# An antibody Fv against a Flavobacterium plasmid stabilization protein

The binder covers a largely helical surface of a plasmid stabilization system protein from Flavobacterium, where exposed hydrophobic side chains lie among lysines and glutamates. Every structure and outcome here is a computed prediction, untested by experiment.

Target sequence: MRAKVKFALHVKQDIKQATTWYNQAQKGLGTRFFKNIKEEINFIANQPECFQIRYETIHVAVIKIFPYTIHYQFLKSENTIIILGVFHTSIHPEKWTKRL

Starting design: VH: QVQLVQSGAEVKKPGASVKVSCKASGYTFTDYSINWMRQAPGQGLEWMGWIDPDDDLITYADKFQGRVTFTLDTSISTAYMELSRLRSDDTAVYYCARPLYDGGDAFEYWGQGTLVTVSS VL: DVVMTQSPLSLPVTLGQPASISCRSSQSLLYTHGLNELHWYLQKPGQSPQLLIYLASNRFSGVPDRFSGSGSGTDFTLKISRVEAEDVGVYYCMQDRSFPYTFGQGTKLEIK

Structure prediction before any mutation:
């Protein structure tokens, strides 16, 4: 059964900012990024426990097409995923936890 | 119950514009994109583009770039497609559709279609 | 643009017999988790298209189990195990792997 999807504060804005950046770099590239993020979130919602917990209680899904990771928490009793961050892979791990 | 209800048939002259509405109900309008397709009489389906309700993303198929505009009115859960500088080969049934999941996958729900006839 | 090619374009079938429709894409539709971004629709005469199969092989809710989808990468097949009168219409494959989204030309299924 597909999990409900929720977003932590600022995550949607962060996705939009990355999308805008890619569109400015190349026409249509940001749109492909945005579609890819949504598809990965949909995959996570259908299989929330597929990705390993990497730190604390947070799962990390690697996006192979773009240099980004999706950080999320699965609330099993509520069948809900919470998207906590969408981070570029070059960002230092300490900054991940500060933004969460 | 999810529904997409489109505006009625239109008859237009070449050079005019048409604006087709697509009113959504039965779901949270801002959670899904709206895609637009058309189908000329006796022909196949053609994707025209999509609009994400977050208002930052619109994609038009290159064929329609410069002539088509997608807009949303989230207060009434309605999407609009406006096609300008109409030609006779724009005669088609125009459809709005909502994907199965957020992110623009398979089209689960389709509007009933709006026939636009362009004739002199 | 990803070109979607259906075969055959016209498919006369005897009631109760199987039918098979091929869809080929000019580029791979495979995504990273083994998912193929290929969908099948049926447009019955005078109606809007309706979803049959999504992600190559998943039957949409309410679609009879005589419909099945298979394939991966660039080659996909829709099968109907026993054609019924209500199956008449035009079948379309569609990809949403790349913009613009593109449809096959359609396969018109008729009862002969």
């Amino acid at each position: 059964m597909r999990a409900k999807v929720k977003f932590a504060l600022h995550v949607k804005q962060d996705i939009k900012q990355a999308t805008t950046w890619y569109n400015q770099a190349q026409k249509g590239l940001g749109t492909r990024f945005f579609k890819n993020i949504k598809e990965e979130i949909n995959f996570i919602a259908n299989q929330p426990e597929c990705f390993q917990i990497r730190y604390e209680t947070i799962h990390v899904a690697v996006i192979k097409i773009f240099p980004y990771t999706i950080h999320y928490q699965f609330l099993k009793s509520e069948n809900t995923i919470i998207i906590l961050g969408v981070f570029h892979t070059s960002i230092h791990p300490e900054k991940w936890t500060k933004r969460l | 119950q999810v529904q997409l209800v489109q505006s009625g048939a239109e008859v237009k002259k070449p050079g005019a514009s048409v604006k087709v509405s697509c009113k959504a109900s039965g779901y949270t309008f801002t959670d899904y994109s709206i895609n637009w397709m058309r189908q000329a009489p006796g022909q196949g389906l053609e994707w025209m583009g999509w609009i994400d309700p977050d208002d930052d993303l619109i994609t038009y198929a290159d064929k329609f770039q410069g002539r088509v505009t997608f807009t949303l009115d989230t207060s009434i859960s309605t999407a609009y497609m406006e096609l300008s500088r109409l030609r006779s080969d724009d005669t088609a049934v125009y459809y709005c559709a909502r994907p199965l999941y957020d992110g623009g996958d398979a089209f689960e729900y389709w509007g009933q279609g709006t026939l636009v006839t362009v004739s002199s | 643009d990803v070109v979607m090619t259906q075969s055959p374009l016209s498919l006369p079938v005897t009631l109760g017999q199987p039918a098979s429709i091929s869809c080929r894409s000019s580029q791979s539709l495979l995504y990273t988790h083994g998912l193929n971004e290929l969908h099948w629709y049926l447009q019955k005469p005078g109606q809007s298209p309706q979803l049959l199969i999504y992600l190559a092989s998943n039957r949409f809710s309410g679609v009879p189990d005589r419909f099945s989808g298979s394939g991966s990468g660039t080659d996909f097949t829709l099968k109907i195990s026993r054609v019924e009168a209500e199956d008449v219409g035009v079948y379309y494959c569609m990809q949403d792997r790349s913009f613009p989204y593109t449809f096959g030309q359609g396969t018109k299924l008729e009862i002969k």

Binder residues are marked HC (heavy chain) or LC (light chain), and unmarked residues belong to the target. Numbering is sequential along each chain. Each variant is built from and compared with the reference, the best design so far.

## The light-chain loops and neighbouring heavy-chain positions

LC Phe99, in CDR-L3, rests against Thr31 and Lys35. Does LC F99R loosen the binder's hold on the target?

Yes, the predicted hold is reduced, and the variant cannot be placed reliably. Arginine probably suits this spot poorly, bringing positive charge toward Lys35 in place of a nonpolar ring.

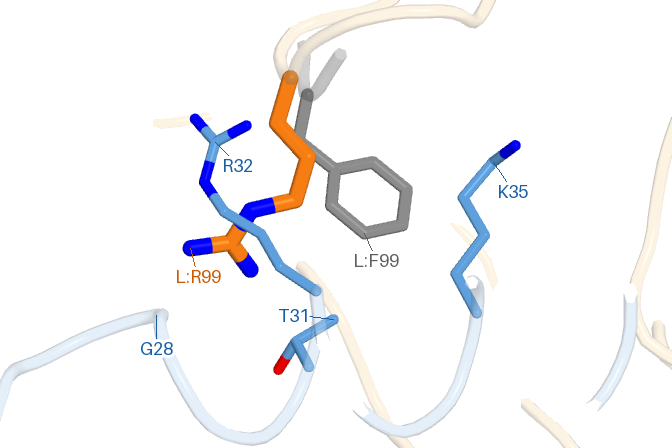
LC F99R overlaid on the reference pose near Thr31, Arg32 and Lys35, with the old side chain gray, the new one orange and target residues blue. Dashes in these pictures mark polar contacts in a single prediction; the discussion ignores those that don't recur across predictions.

HC Tyr101, in CDR-H3, touches Arg2 and Asn42, while LC Tyr101, in CDR-L3, lies against Lys35. What is the verdict on HC Y101E/LC Y101R?

Unfavourable, with weaker predicted binding and an uncertain pose. Losing either ring could matter, as could placing arginine beside Lys35, but the pairing hides each mutation's share.

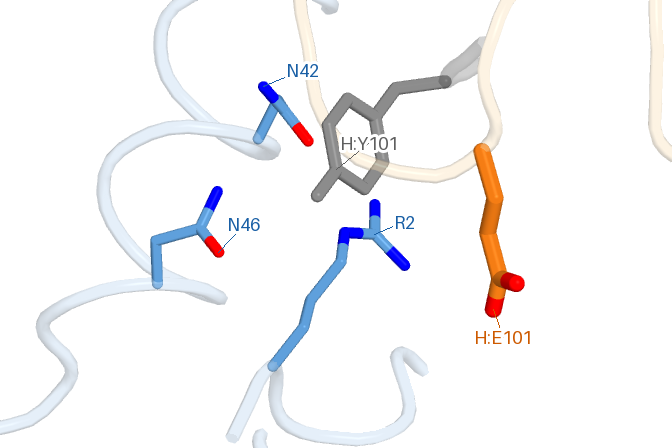
HC Y101E overlaid on the reference pose near Arg2, Asn42 and Asn46.

LC His33, in CDR-L1, hydrogen-bonds to Glu40 and contacts Phe43 and Phe51. Is LC H33G predicted to improve on the reference?

No, it is a step backward, with no dependable pose. Glycine presumably gives up both the hydrogen bond and the aromatic packing, and may loosen the loop.

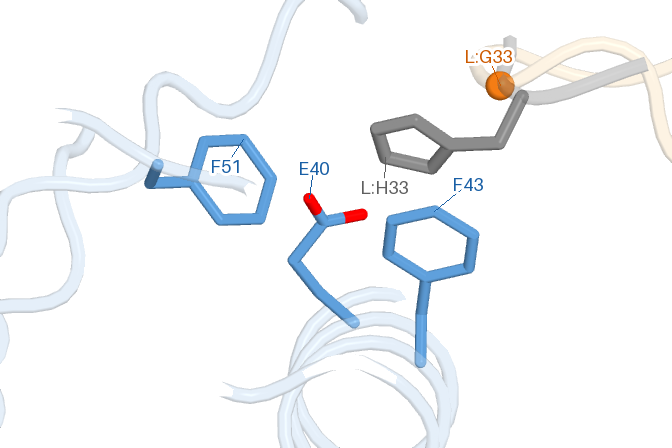
LC H33G overlaid on the reference pose near Glu40, Phe43 and Phe51.

HC Thr59, in CDR-H2, only grazes Thr31, as LC Arg97, in CDR-L3, does Ile65. In which direction, if any, does HC T59G/LC R97G move binding?

Downward: predicted binding deteriorates, and the placement is unclear. Such faint contacts do not explain the loss, though added loop flexibility might.

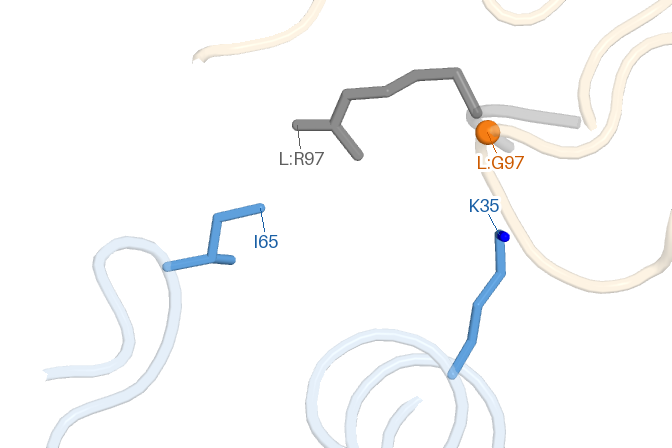
LC R97G with Lys35 and Ile65.

## The heavy chain around Phe34 and Glu39

HC Asp105, in CDR-H3, has no consistent contact with the target. Does HC D105Y reduce the hold?

No, the modelled hold becomes firmer, and this variant becomes the reference. The tyrosine settles against Glu39, plausibly a better neighbour for a neutral ring than for another acid. Other changes may contribute: HC Asp54 gains a salt bridge to Lys12, HC Asp55 meets Phe34, and HC Thr59 meets Thr31. LC Asp96 loses its bridge to Lys35 but also escapes the like charge of Glu39.

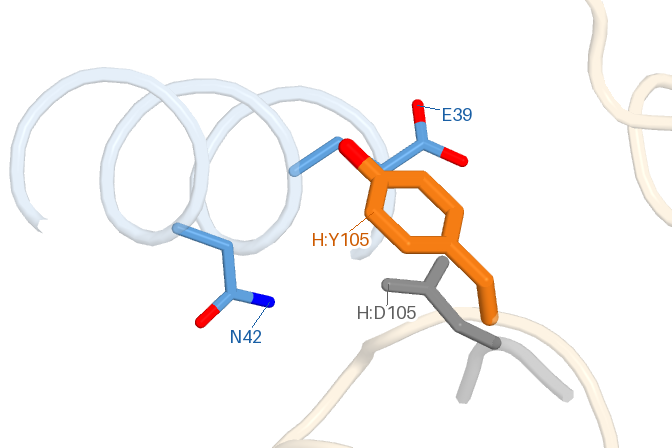
HC D105Y with Glu39 and Asn42.

HC Leu57, in CDR-H2, sits against Thr19 and Phe34. How does HC L57G fare?

Very unfavourably, with far weaker predicted binding and no trustworthy placement. The leucine likely covers a hydrophobic patch that glycine leaves exposed.

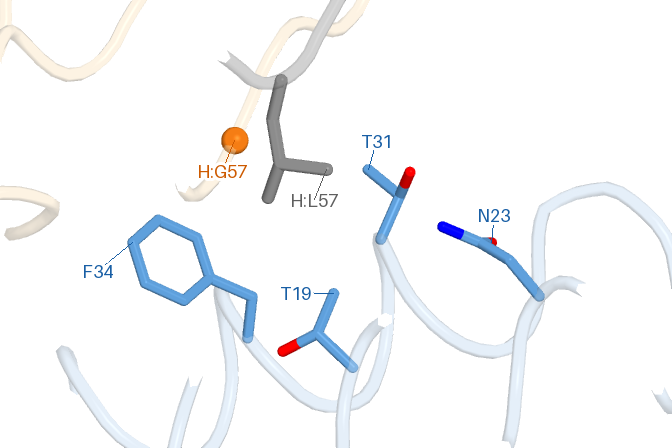
HC L57G with Thr19, Asn23, Thr31 and Phe34.

In the same loop, HC Asp54 forms a salt bridge with Lys12, and HC Asp55 touches Phe34. Is HC D54G/D55I predicted to be an improvement?

Yes, it is, and both mutations enter the reference. The glycine makes no lasting contact, while the isoleucine lies against Lys16, Thr19 and Phe34. A nonpolar side chain probably suits this patch better than a carboxylate, although neither mutation is tested alone.

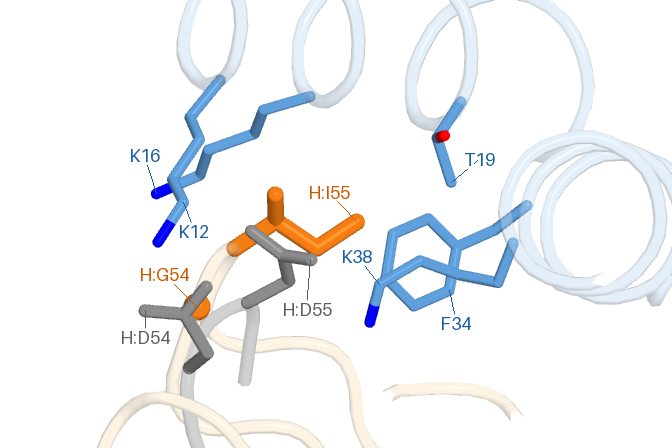
HC D54G/D55I with Lys12, Lys16, Thr19 and Phe34.

HC Ile55 now contacts Lys16, Thr19 and Phe34, and HC Tyr105 contacts Glu39. Which way, if either, does binding move with HC I55F/Y105D?

Upward: predicted binding improves, making this the reference. The phenylalanine nestles among Phe7, Lys12, Ile15 and Phe34. The restored HC Asp105 forms a salt bridge with Lys35, and LC Asp96 regains its own. Fuller hydrophobic packing and charge pairing are both plausible causes, so this does not establish whether aspartate itself beats tyrosine at HC 105.

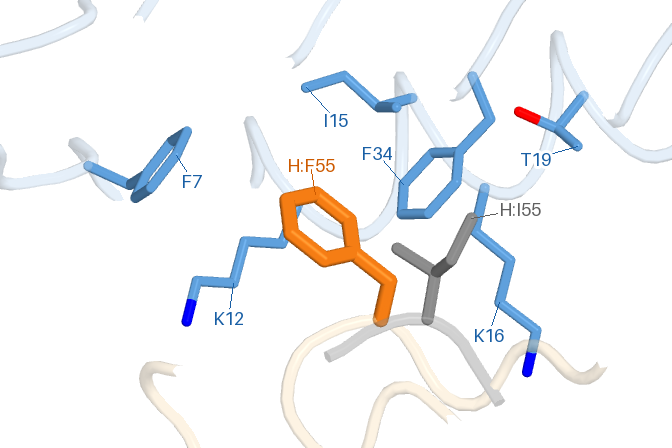
HC I55F with Phe7, Lys12, Ile15 and Phe34.

HC Trp50, in CDR-H2, also leans on Phe34. Does HC W50I weaken the hold?

Yes, the computed hold is reduced. The isoleucine misses Phe34 and merely brushes Lys38, while LC Phe99 loses a contact with Arg32. The reach of the large indole ring appears to matter.

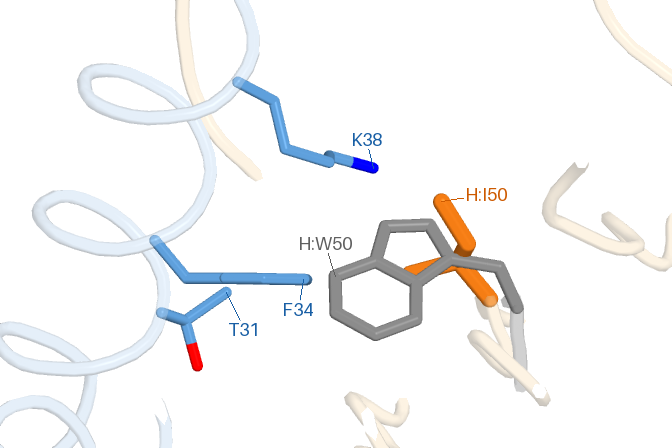
HC W50I with Thr31, Phe34 and Lys38.

## The basic ridge of Lys35 and Lys38

HC Asp52, in CDR-H2, and HC Asp102, in CDR-H3, both form salt bridges with Lys38, and the former also touches Phe34. What is the verdict on HC D52V/D102E?

Strongly unfavourable: predicted binding is far weaker, and the binder shifts. The valine still meets Phe34, but the glutamate only skims Arg2 and Asn42. Neither pairs with Lys38, which is the likely cost, though the blame cannot be divided. Keeping a charge does not guarantee keeping its salt bridge.

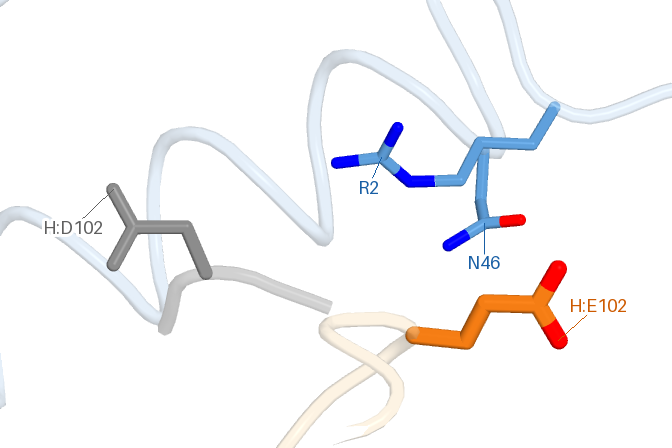
HC D102E near Arg2 and Asn46, with the reference binder overlaid on the variant's pose.

LC Tyr101 lies along Lys35 and, in this reference, hydrogen-bonds to it. Is LC Y101F predicted to do better?

No, it is roughly equal, so the reference stays. Phenylalanine keeps the packing without the hydrogen bond, suggesting that the ring matters more than its hydroxyl.

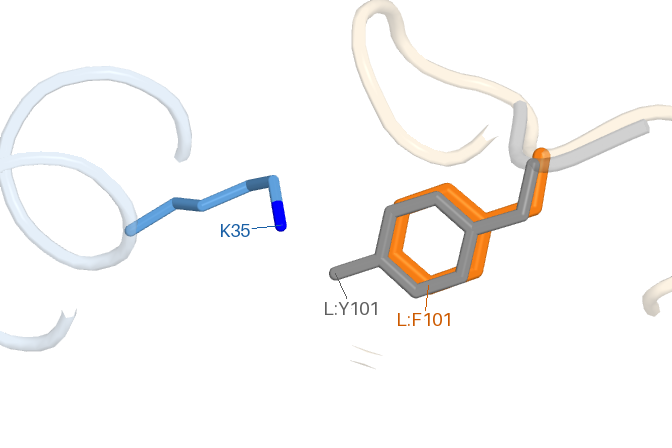
LC Y101F with Lys35.

## The acidic patch and the flanks of the interface

In CDR-L1, LC Tyr31 hydrogen-bonds to Asn36 and touches Glu39 and Ile65, while LC His33 hydrogen-bonds to Glu40 and touches Phe43. In which direction, if any, does LC Y31E/H33Y move binding?

Sharply downward: modelled binding is far poorer. LC Tyr33 preserves the histidine's contacts, whereas LC Glu31 loses those of the old ring and sits close to Glu39. Lost packing and charge repulsion there are the likelier causes, though a cost from LC H33Y cannot be excluded.

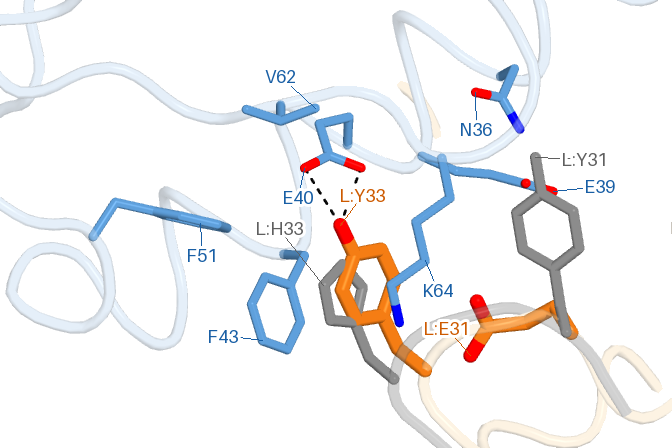
LC Y31E/H33Y with Asn36, Glu39, Glu40 and Phe43.

HC Phe55 contacts Phe7, Lys12, Ile15 and Phe34, and HC Tyr101 contacts Arg2 and Asn42. Does HC F55Y/Y101Q reduce the hold?

No, the predicted hold is about the same, and the reference is kept. HC Tyr55 loses Phe7 and HC Gln101 loses Asn42, but HC Asp102 gains a salt bridge to Arg2 and a hydrogen bond to Asn46. These changes may offset one another.

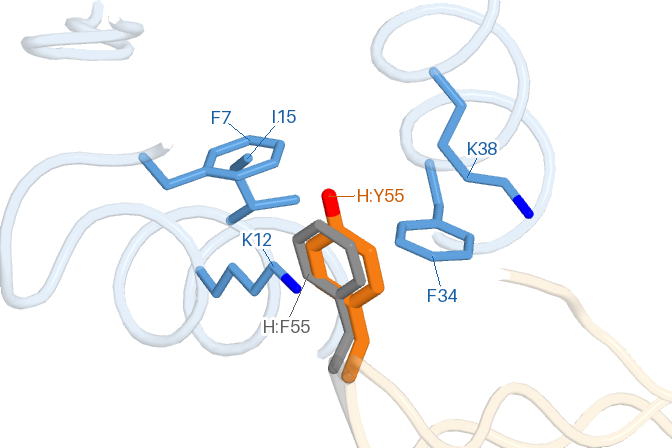
HC F55Y with Phe7, Lys12, Ile15 and Phe34.

LC Glu37, in CDR-L1, sits near the like charge of Glu39 and no longer has its starting salt bridge to Lys35. What is the verdict on LC E37K?

Favourable: predicted binding improves, and the mutation joins the reference. The lysine forms a salt bridge with Glu39. Turning repulsion into attraction apparently outweighs its closeness to the positive Lys35.

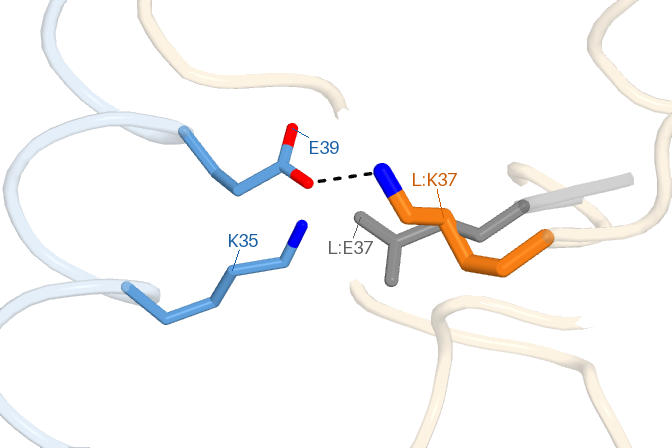
LC E37K with Lys35 and Glu39.

HC Gly104, in CDR-H3, makes only glancing contact with Lys35 and Glu39. Which way, if either, does HC G104L move binding?

Neither way: computed binding is about level, and the reference stands. The leucine just brushes Asn42, so it probably buries little surface. New hydrogen bonds from LC Tyr31 to Glu39 and LC Thr32 to Glu40 bring no evident net benefit.

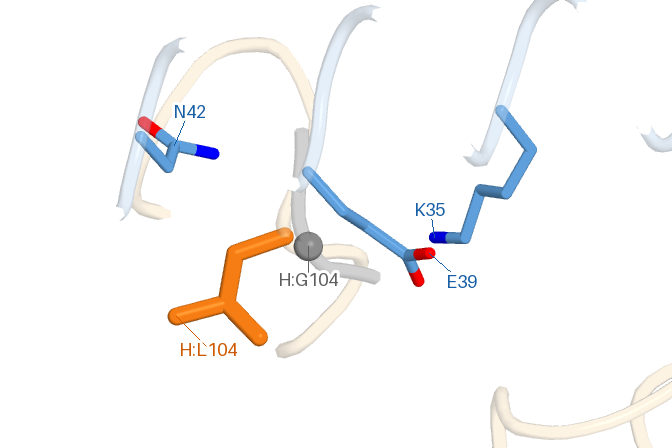
HC G104L with Lys35, Glu39 and Asn42.

HC Ser33, in CDR-H1, has no regular target partner, while LC His33 engages Glu40 and Phe43. Is HC S33E/LC H33W predicted to improve on the reference?

No, it is a large step backward, and the pose is unresolved. Tryptophan may be too bulky, or glutamate may disturb the already acidic heavy-chain loops, but there are no reliable contacts to decide the matter.

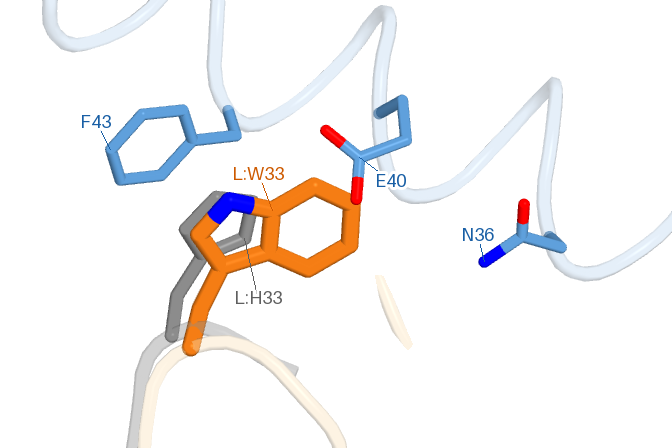
LC H33W overlaid on the reference pose near Asn36, Glu40 and Phe43.

## The interface as a whole

The best design carries HC D54G/D55F and LC E37K, with HC 105 back at its original aspartate. It is predicted to bind far better than the start, through a confidently modelled interface.

Final design: VH: QVQLVQSGAEVKKPGASVKVSCKASGYTFTDYSINWMRQAPGQGLEWMGWIDPGFDLITYADKFQGRVTFTLDTSISTAYMELSRLRSDDTAVYYCARPLYDGGDAFEYWGQGTLVTVSS VL: DVVMTQSPLSLPVTLGQPASISCRSSQSLLYTHGLNKLHWYLQKPGQSPQLLIYLASNRFSGVPDRFSGSGSGTDFTLKISRVEAEDVGVYYCMQDRSFPYTFGQGTKLEIK

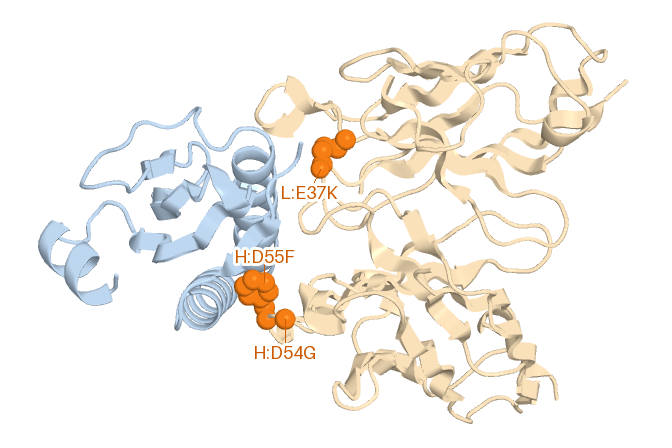
The final complex, with the target pale blue, the binder pale orange and side chains that differ from the start as orange spheres.

The predictions favour substantial hydrophobic side chains around Phe34: tryptophan at HC 50, leucine at HC 57 and, judging from paired mutations, an aromatic ring at HC 55. In the light chain they favour rings at LC 99 and LC 101 along Lys35, histidine at LC 33 beside Glu40 and Phe43, and probably tyrosine at LC 31.

They also favour matching charge locally. Aspartates at HC 52 and HC 102 pair with Lys38, those at HC 105 and LC 96 pair with Lys35, and lysine at LC 37 meets Glu39. HC 104 and the hydroxyl of LC Tyr101 appear to allow some freedom. The changes to avoid are shrinking the packing residues, breaking the salt bridges to Lys38, and replacing a ring with arginine beside Lys35 or with glutamate beside Glu39.